# Substitutions in a minibinder against ribonuclease P protein

The target was the ribonuclease P protein component from a Gammaproteobacteria bacterium.

Target sequence: MAFEASAIAIQKQLNQSFPLSHRLAHSYEFDAVFDNNEARISSASLLLLAKQNTRGFNRLGMIVSKKSIPGSVQRSKVKRRIRETFRKIAPEHELGWDIVVLTRPKLNAEVDLTGHLQNSFTSLAEKLR

Starting minibinder: SIEEFKEAFDAFLHAQLAIVVSTLDRANASGDTSDEMKSIISALQTERKDLLKWLYIVVNGTYDELLKAYKKALEHEPIIKKIVERYRRHVN

Predicted complex (target, then binder):
């Protein structure tokens, strides 16, 4: 009971650090981006898809491969890096974008992850302007 | 184990996605607006959509959803091959 309650509290803190309003949480939200996206950035390490929304702020969904990043601590670090880079992208023309980031198998954590993310999000932002 | 299966299925899906995405990139860059190219692009977009939905399921889905996705993904492998062959015949 005490251990389970602590684990639940930690999970709630993690969810609140990346609030639900800025997160694609449900399969249908991901499906909407997969079905219809206005911009795509593809590299050996990352795939980004973007669909315009009417919320006035950007939202992020992540698909992080366990194959390329098998450790849970390392996956959390990668997710944090994605979120940090995502937060730097301003909505274009007062509209928001639903953005899905897929990590691809060539994304190895030893390579400059921040640089790869910055290049991909910069390229995406140029397409979304 | 289920984790070993998920890792193998993830790798398979990413391999198929790489083929579809690279073919789409070439098709879109070609400037070809023929009805056959439009049909090929549409079919590849459908396959990309399905592969992405299955990749989501590998990460987030239940075991039952995973088995369903695996069965469908196996059925779609030859379909992807045929679409890529259509593309190659069209551009040659």
């Amino acid at each position: 009971m005490a251990f389970e309650a602590s684990a639940i509290a930690i999970q709630k803190q993690l969810n609140q650090s990346f609030p639900l309003s800025h997160r694609l949480a449900h399969s249908y939200e991901f499906d909407a981006v997969f079905d219809n996206n206005e911009a795509r950035i593809s590299s050996a390490s990352l795939l980004l898809l973007a669909k315009q929304n009417t919320r006035g702020f950007n939202r992020l969904g992540m698909i992080v491969s366990k194959k390329s990043i098998p450790g849970s601590v390392q996956r959390s670090k990668v997710k944090r890096r994605i979120r940090e880079t995502f937060r730097k992208i301003a909505p274009e023309h007062e509209l928001g974008w639903d953005i899905v980031v897929l990590t691809r198998p060539k994304l190895n954590a030893e390579v400059d992850l921040t640089g790869h993310l910055q290049n991909s999000f910069t390229s995406l932002a140029e397409k979304l302007r | 184990s289920i984790e070993e299966f998920k890792e193998a299925f993830d790798a398979f899906l990413h391999a198929q996605l790489a083929i579809v995405v690279s073919t789409l990139d070439r098709a879109n860059a070609s400037g070809d607006t023929s009805d056959e190219m439009k049909s090929i692009i549409s079919a590849l977009q459908t396959e990309r959509k399905d592969l992405l939905k299955w990749l989501y399921i590998v990460v987030n889905g239940t075991y039952d959803e995973l088995l369903k996705a695996y069965k469908k993904a196996l059925e779609h492998e030859p379909i992807i091959k045929k679409i890529v062959e259509r593309y190659r015949r069209h551009v040659n």

All structures and effects on binding described here were computed with a model, not measured.

## Binder helix 2 and the target surface around Phe34

The first candidate carried p.Arg48Lys in binder helix 2, where the arginine sat close to the target's Arg40, another positive side chain. Predicted binding was weaker, so the starting design remained the reference, meaning the best design so far. Lys48 kept a positive charge beside Arg40 and presumably did nothing to relieve the repulsion. The binder's Lys49 also lost its contact with target Phe34 and gained a hydrogen bond to the backbone of target Asp35.

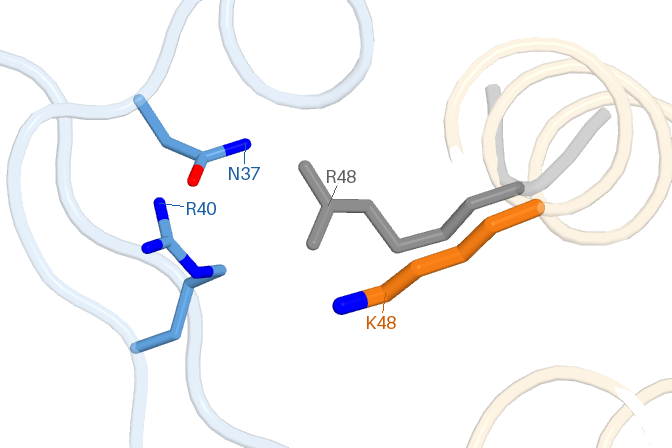
Close-up of p.Arg48Lys, with the old side chain in gray, the new one in orange, and target Asn37 and Arg40 in blue. Here and below, any dashes link polar atoms that lie close in one sampled model; the text follows the consensus of the predictions, so the two can differ.

One turn along the helix, p.Leu52Lys replaced a leucine that rested against target Phe34. Predicted affinity fell sharply. The model could not place this binder reliably, leaving no new contacts to interpret. A likely cause was the cost of stripping water from a charged group at a hydrophobic contact.

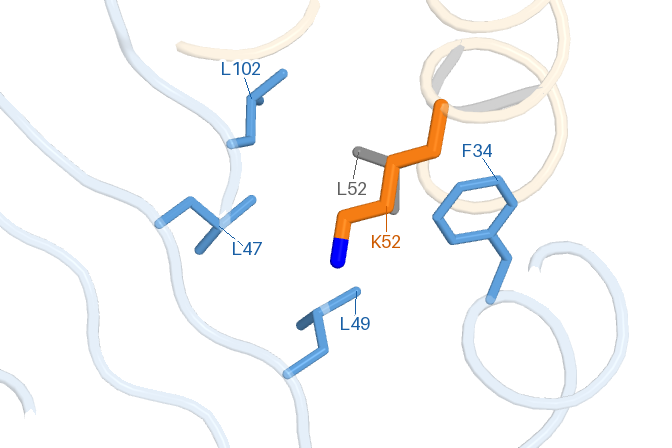
The p.Leu52Lys substitution beside target Phe34, Leu47, Leu49 and Leu102.

Next, p.Lys53Trp changed a lysine that touched target Asp31 and Phe34 and formed a salt bridge with target Asp35. The modelled interaction got weaker. Trp53 still touched Asp31 and Phe34 and reached target Ser27, but the bridge was gone. Elsewhere, binder His14 gained a hydrogen bond to target Ser65, binder Lys49 a salt bridge to target Asp31, and binder Leu52 a contact with target Leu47. These gains apparently did not make up for removing a positive charge from this acidic patch.

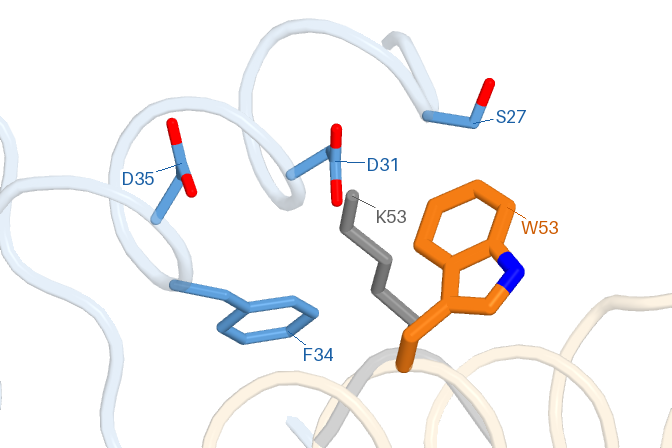
Target Ser27, Asp31, Phe34 and Asp35 around p.Lys53Trp.

With p.Tyr56Trp, the change fell on a tyrosine lying against target Ser27, Phe30, Phe34 and Ile63. Predicted affinity rose, and this candidate became the reference, carrying Trp56 forward. The tryptophan touched the same residues, so new partners did not explain the gain. Its larger ring system may have covered this mostly hydrophobic surface more fully.

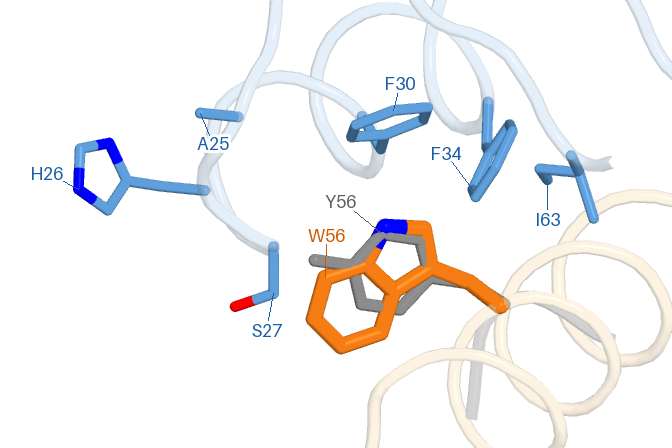
The p.Tyr56Trp substitution with target Ala25, His26, Ser27, Phe30, Phe34 and Ile63.

On that background, p.Val59Gln replaced a helix 2 valine that only grazed target Ile63 and Val64. Predicted binding was much weaker, and no dependable arrangement of the complex emerged. Such light contacts hardly explained so large a loss, although a longer, polar side chain may have lacked room or hydrogen-bond partners there.

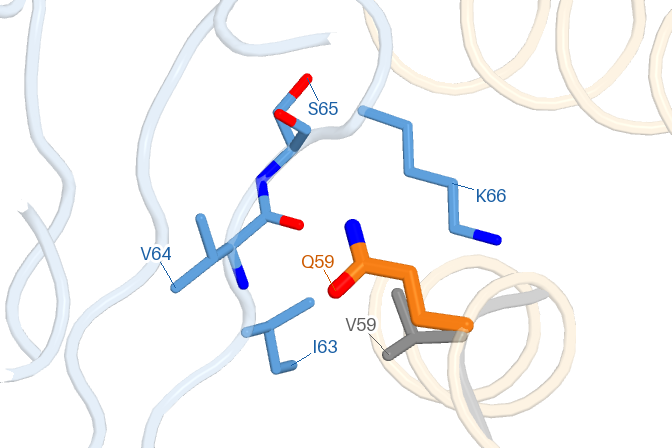
View of p.Val59Gln near target Ile63, Val64, Ser65 and Lys66.

## Binder helices 1 and 2 near target Leu102

The substitution p.Leu55Glu altered a helix 2 leucine in contact with target Leu102. The modelled interaction became far weaker. The binder's position was left uncertain, plausibly because a carboxylate is poorly accommodated against a nonpolar side chain.

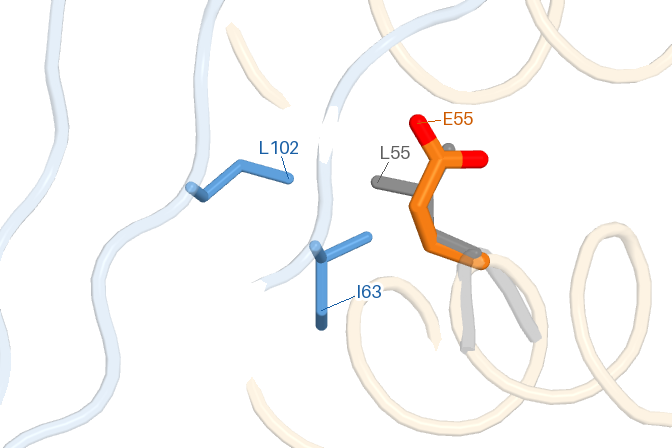
Target Ile63 and Leu102 beside p.Leu55Glu.

Another candidate, p.Lys53Tyr, returned to the lysine that touched target Asp31 and Phe34 and paired with target Asp35. Predicted affinity fell steeply, with no trustworthy placement of the binder. Like tryptophan, tyrosine could not supply the charge for that salt bridge, which may explain both losses. The two were tried on different references, so this was not a direct comparison of the rings.

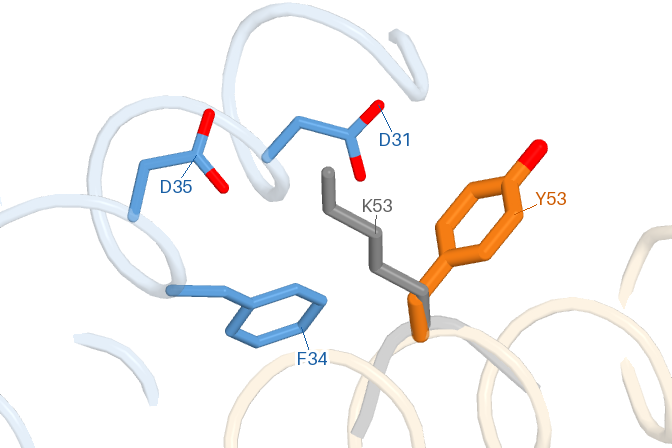
The p.Lys53Tyr substitution with target Asp31, Phe34 and Asp35.

In binder helix 1, p.His14Arg replaced a histidine nestled against target Leu102 and Pro105. Predicted binding was far weaker, and the model did not settle on a bound arrangement. Arginine's length and permanent charge probably suited this spot less well than a compact, often neutral ring.

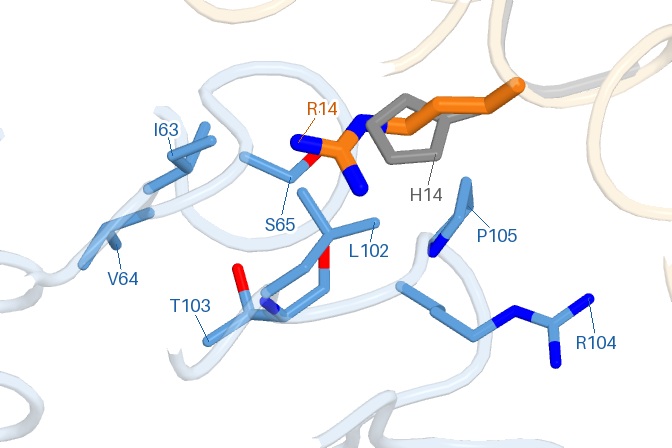
View of p.His14Arg among target Ile63, Val64, Ser65, Leu102, Thr103, Arg104 and Pro105.

A turn further on, p.Leu17Val shortened a side chain that lightly brushed target Leu47 and Leu102. The result was a large fall in predicted affinity and an unreliable model of the complex. The original contacts gave little explanation. Valine may have left a gap, or its branching near the backbone may have disturbed helix 1.

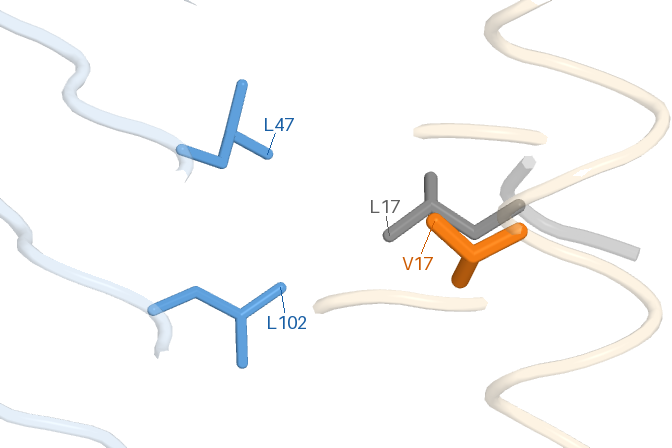
Target Leu47 and Leu102 next to p.Leu17Val.

Back in helix 2, p.Leu55Trp put a large aromatic group where leucine had met target Leu102. The modelled interaction got much weaker. The binder shifted, with Trp55 lying against target Phe30 and Ile63 instead. Binder Glu7 took over from Glu3 in the salt bridge to target Lys66, and binder Asp25 paired with target Arg40. Binder Arg48 left Arg40 for target Phe34, while binder His14 lost target Pro105. The ring seemed too bulky for the original fit, suggesting that size mattered here as well as hydrophobicity.

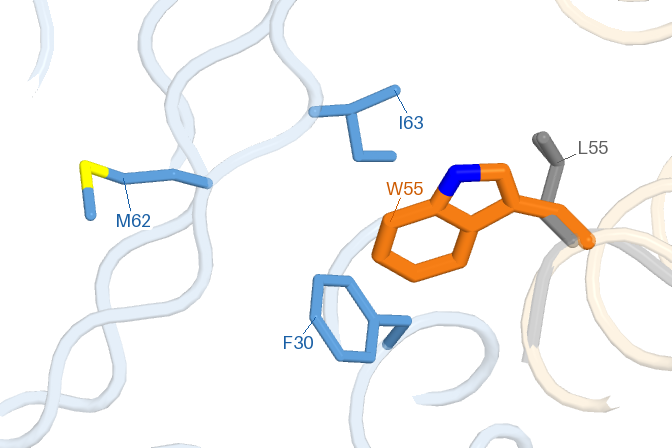
The p.Leu55Trp substitution with target Phe30, Met62 and Ile63.

Then p.Leu52Glu introduced an acid in place of the leucine resting on target Phe34. Predicted binding was much weaker, and the binder could not be positioned with any certainty. Both charges had now fared badly here, which pointed to a need for a nonpolar side chain.

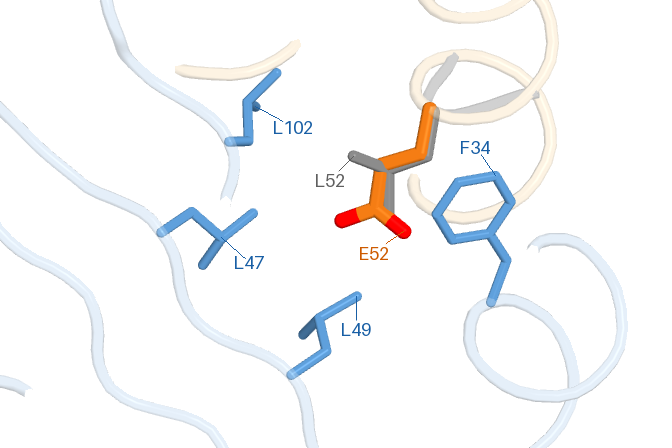
View of p.Leu52Glu near target Phe34, Leu47, Leu49 and Leu102.

## The surface around target Arg40

The candidate with p.Arg48Met exchanged the binder arginine that sat near the like charge of target Arg40. The modelled interaction got stronger, and Met48 joined Trp56 in the new reference. The methionine lay against Arg40, which also gained a salt bridge to binder Asp25. Unlike lysine, this neutral, flexible side chain probably removed the repulsion and let the target arginine settle beside an acidic partner.

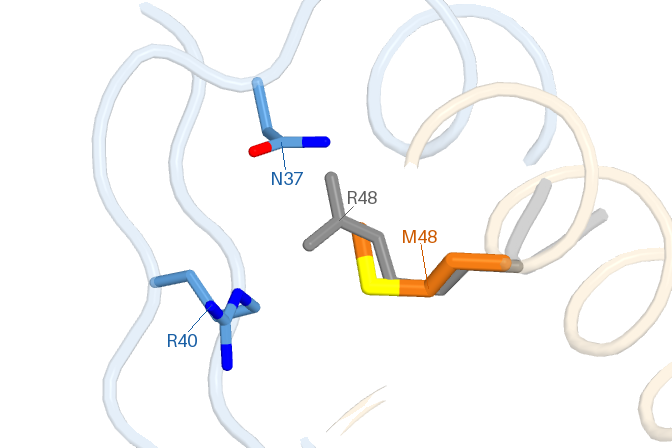
Target Asn37 and Arg40 beside p.Arg48Met.

On helix 1, p.Val21Ala trimmed a valine in glancing contact with target Arg40, Ser42 and Arg104. Predicted affinity fell. Ala21 kept only a faint contact with Arg40, so the valine's extra bulk may have been filling useful space.

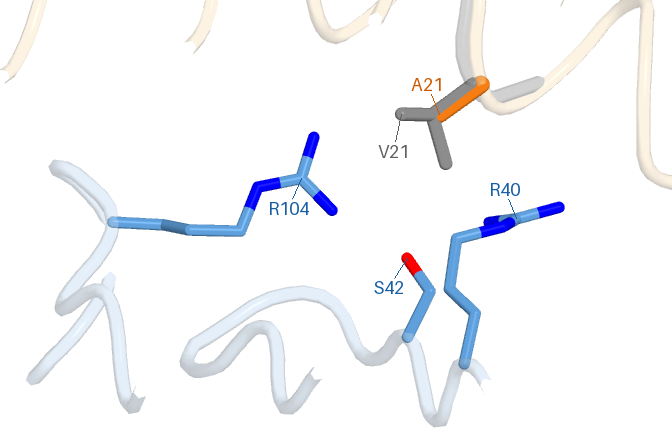
The p.Val21Ala substitution with target Arg40, Ser42 and Arg104.

## Along binder helices 1 and 3

The substitution p.Thr23Val changed a helix 1 threonine that had no consistent contact with the target. Predicted binding was essentially unchanged, and the reference was kept. Valine found no lasting partner either, as might be expected for a similarly sized residue outside the contact surface.

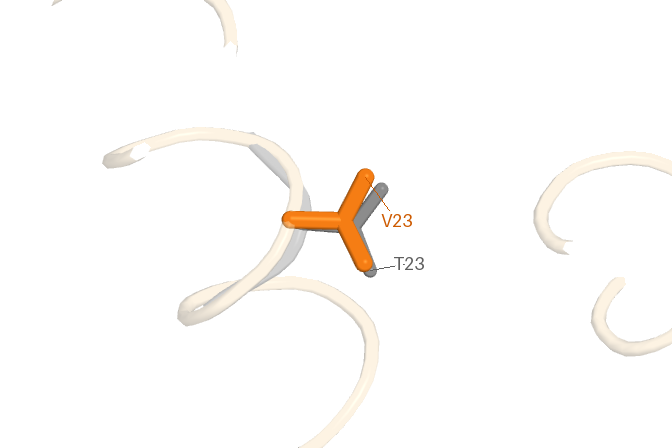
Close-up of p.Thr23Val, with no target residue near enough to be drawn.

Near the start of helix 1, p.Glu3Gly removed a side chain that formed a salt bridge with target Lys66. Predicted affinity stayed about level, and the substitution was not carried forward. Gly3 made no persistent contact, implying that the bridge had contributed little, as is common for ion pairs exposed to water.

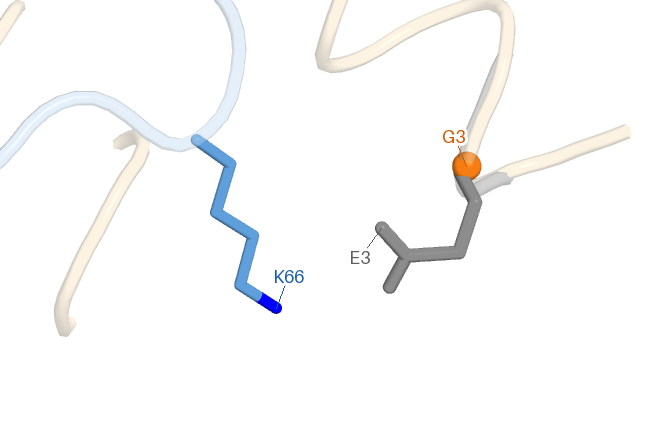
View of p.Glu3Gly with target Lys66.

With p.Val21Pro, the change again fell on the valine that skimmed target Arg40, Ser42 and Arg104. The modelled interaction weakened. Pro21 still grazed both arginines but not Ser42. Binder His14 lost target Leu102 while gaining a hydrogen bond to target Ser65, and both it and binder Asp10 picked up contact with target Lys67. Like alanine, proline probably filled the site less well than valine, and it may also have strained the helix.

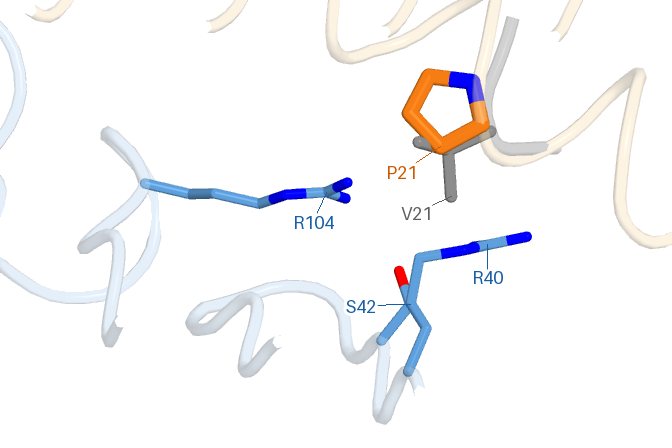
Target Arg40, Ser42 and Arg104 around p.Val21Pro.

In helix 3, p.Lys82Ala replaced a lysine with no regular partner on the target. There was no appreciable change in predicted binding, so the reference stood. Ala82 likewise stayed out of contact, and a new contact between binder Asp10 and target Lys67 brought no evident benefit.

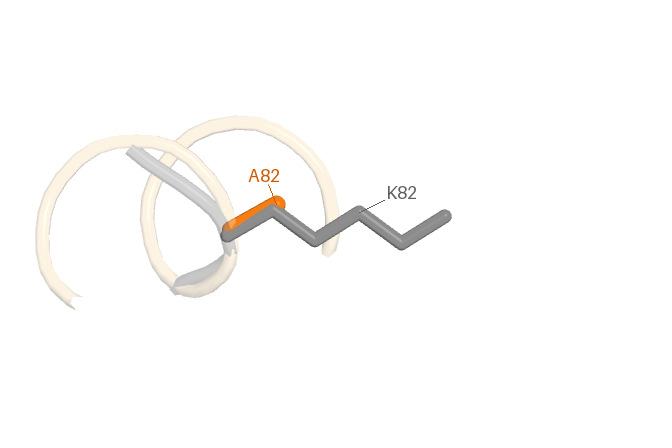
Close-up of p.Lys82Ala, with no target residue within drawing range.

## The interface as a whole

The best design combined p.Tyr56Trp and p.Arg48Met. Its predicted binding was far stronger than that of the starting design, and its interface was modelled with confidence.

Final sequence: SIEEFKEAFDAFLHAQLAIVVSTLDRANASGDTSDEMKSIISALQTEMKDLLKWLWIVVNGTYDELLKAYKKALEHEPIIKKIVERYRRHVN

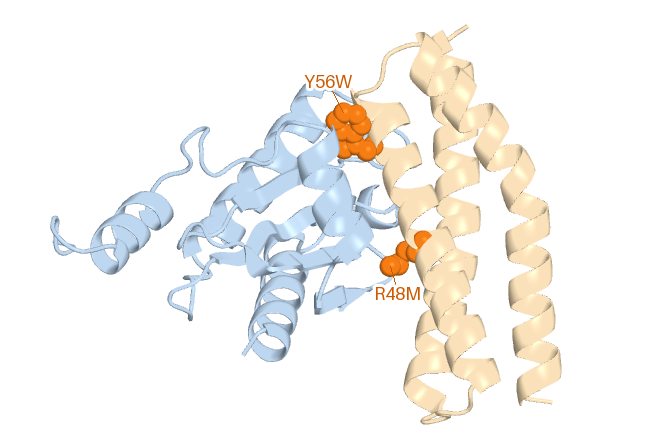
The whole final complex, with the target in pale blue, the binder in pale orange, and the substituted Met48 and Trp56 side chains as orange spheres.

The predictions favored a hydrophobic center on binder helix 2: a large aromatic at position 56 against target Phe30, Phe34 and Ile63, with leucines at 52 and 55 meeting target Phe34 and Leu102, respectively. Around it, they favored lysine at binder position 53 opposite target Asp35, and neutral methionine at 48 beside target Arg40, which paired with binder Asp25. On helix 1, compact His14 suited target Leu102 and Pro105. The binder's Leu17, Val21 and Val59 were also preferred over every replacement tried, despite their light contacts, whereas the substitutions at 3, 23 and 82 made little difference.

For stronger predicted binding, the things to avoid in the binder were charge at 52 or 55, extra bulk at 55, a positive residue at 48, aromatics in place of Lys53, long polar side chains at 14 or 59, shorter ones at 17 or 21, and proline at 21.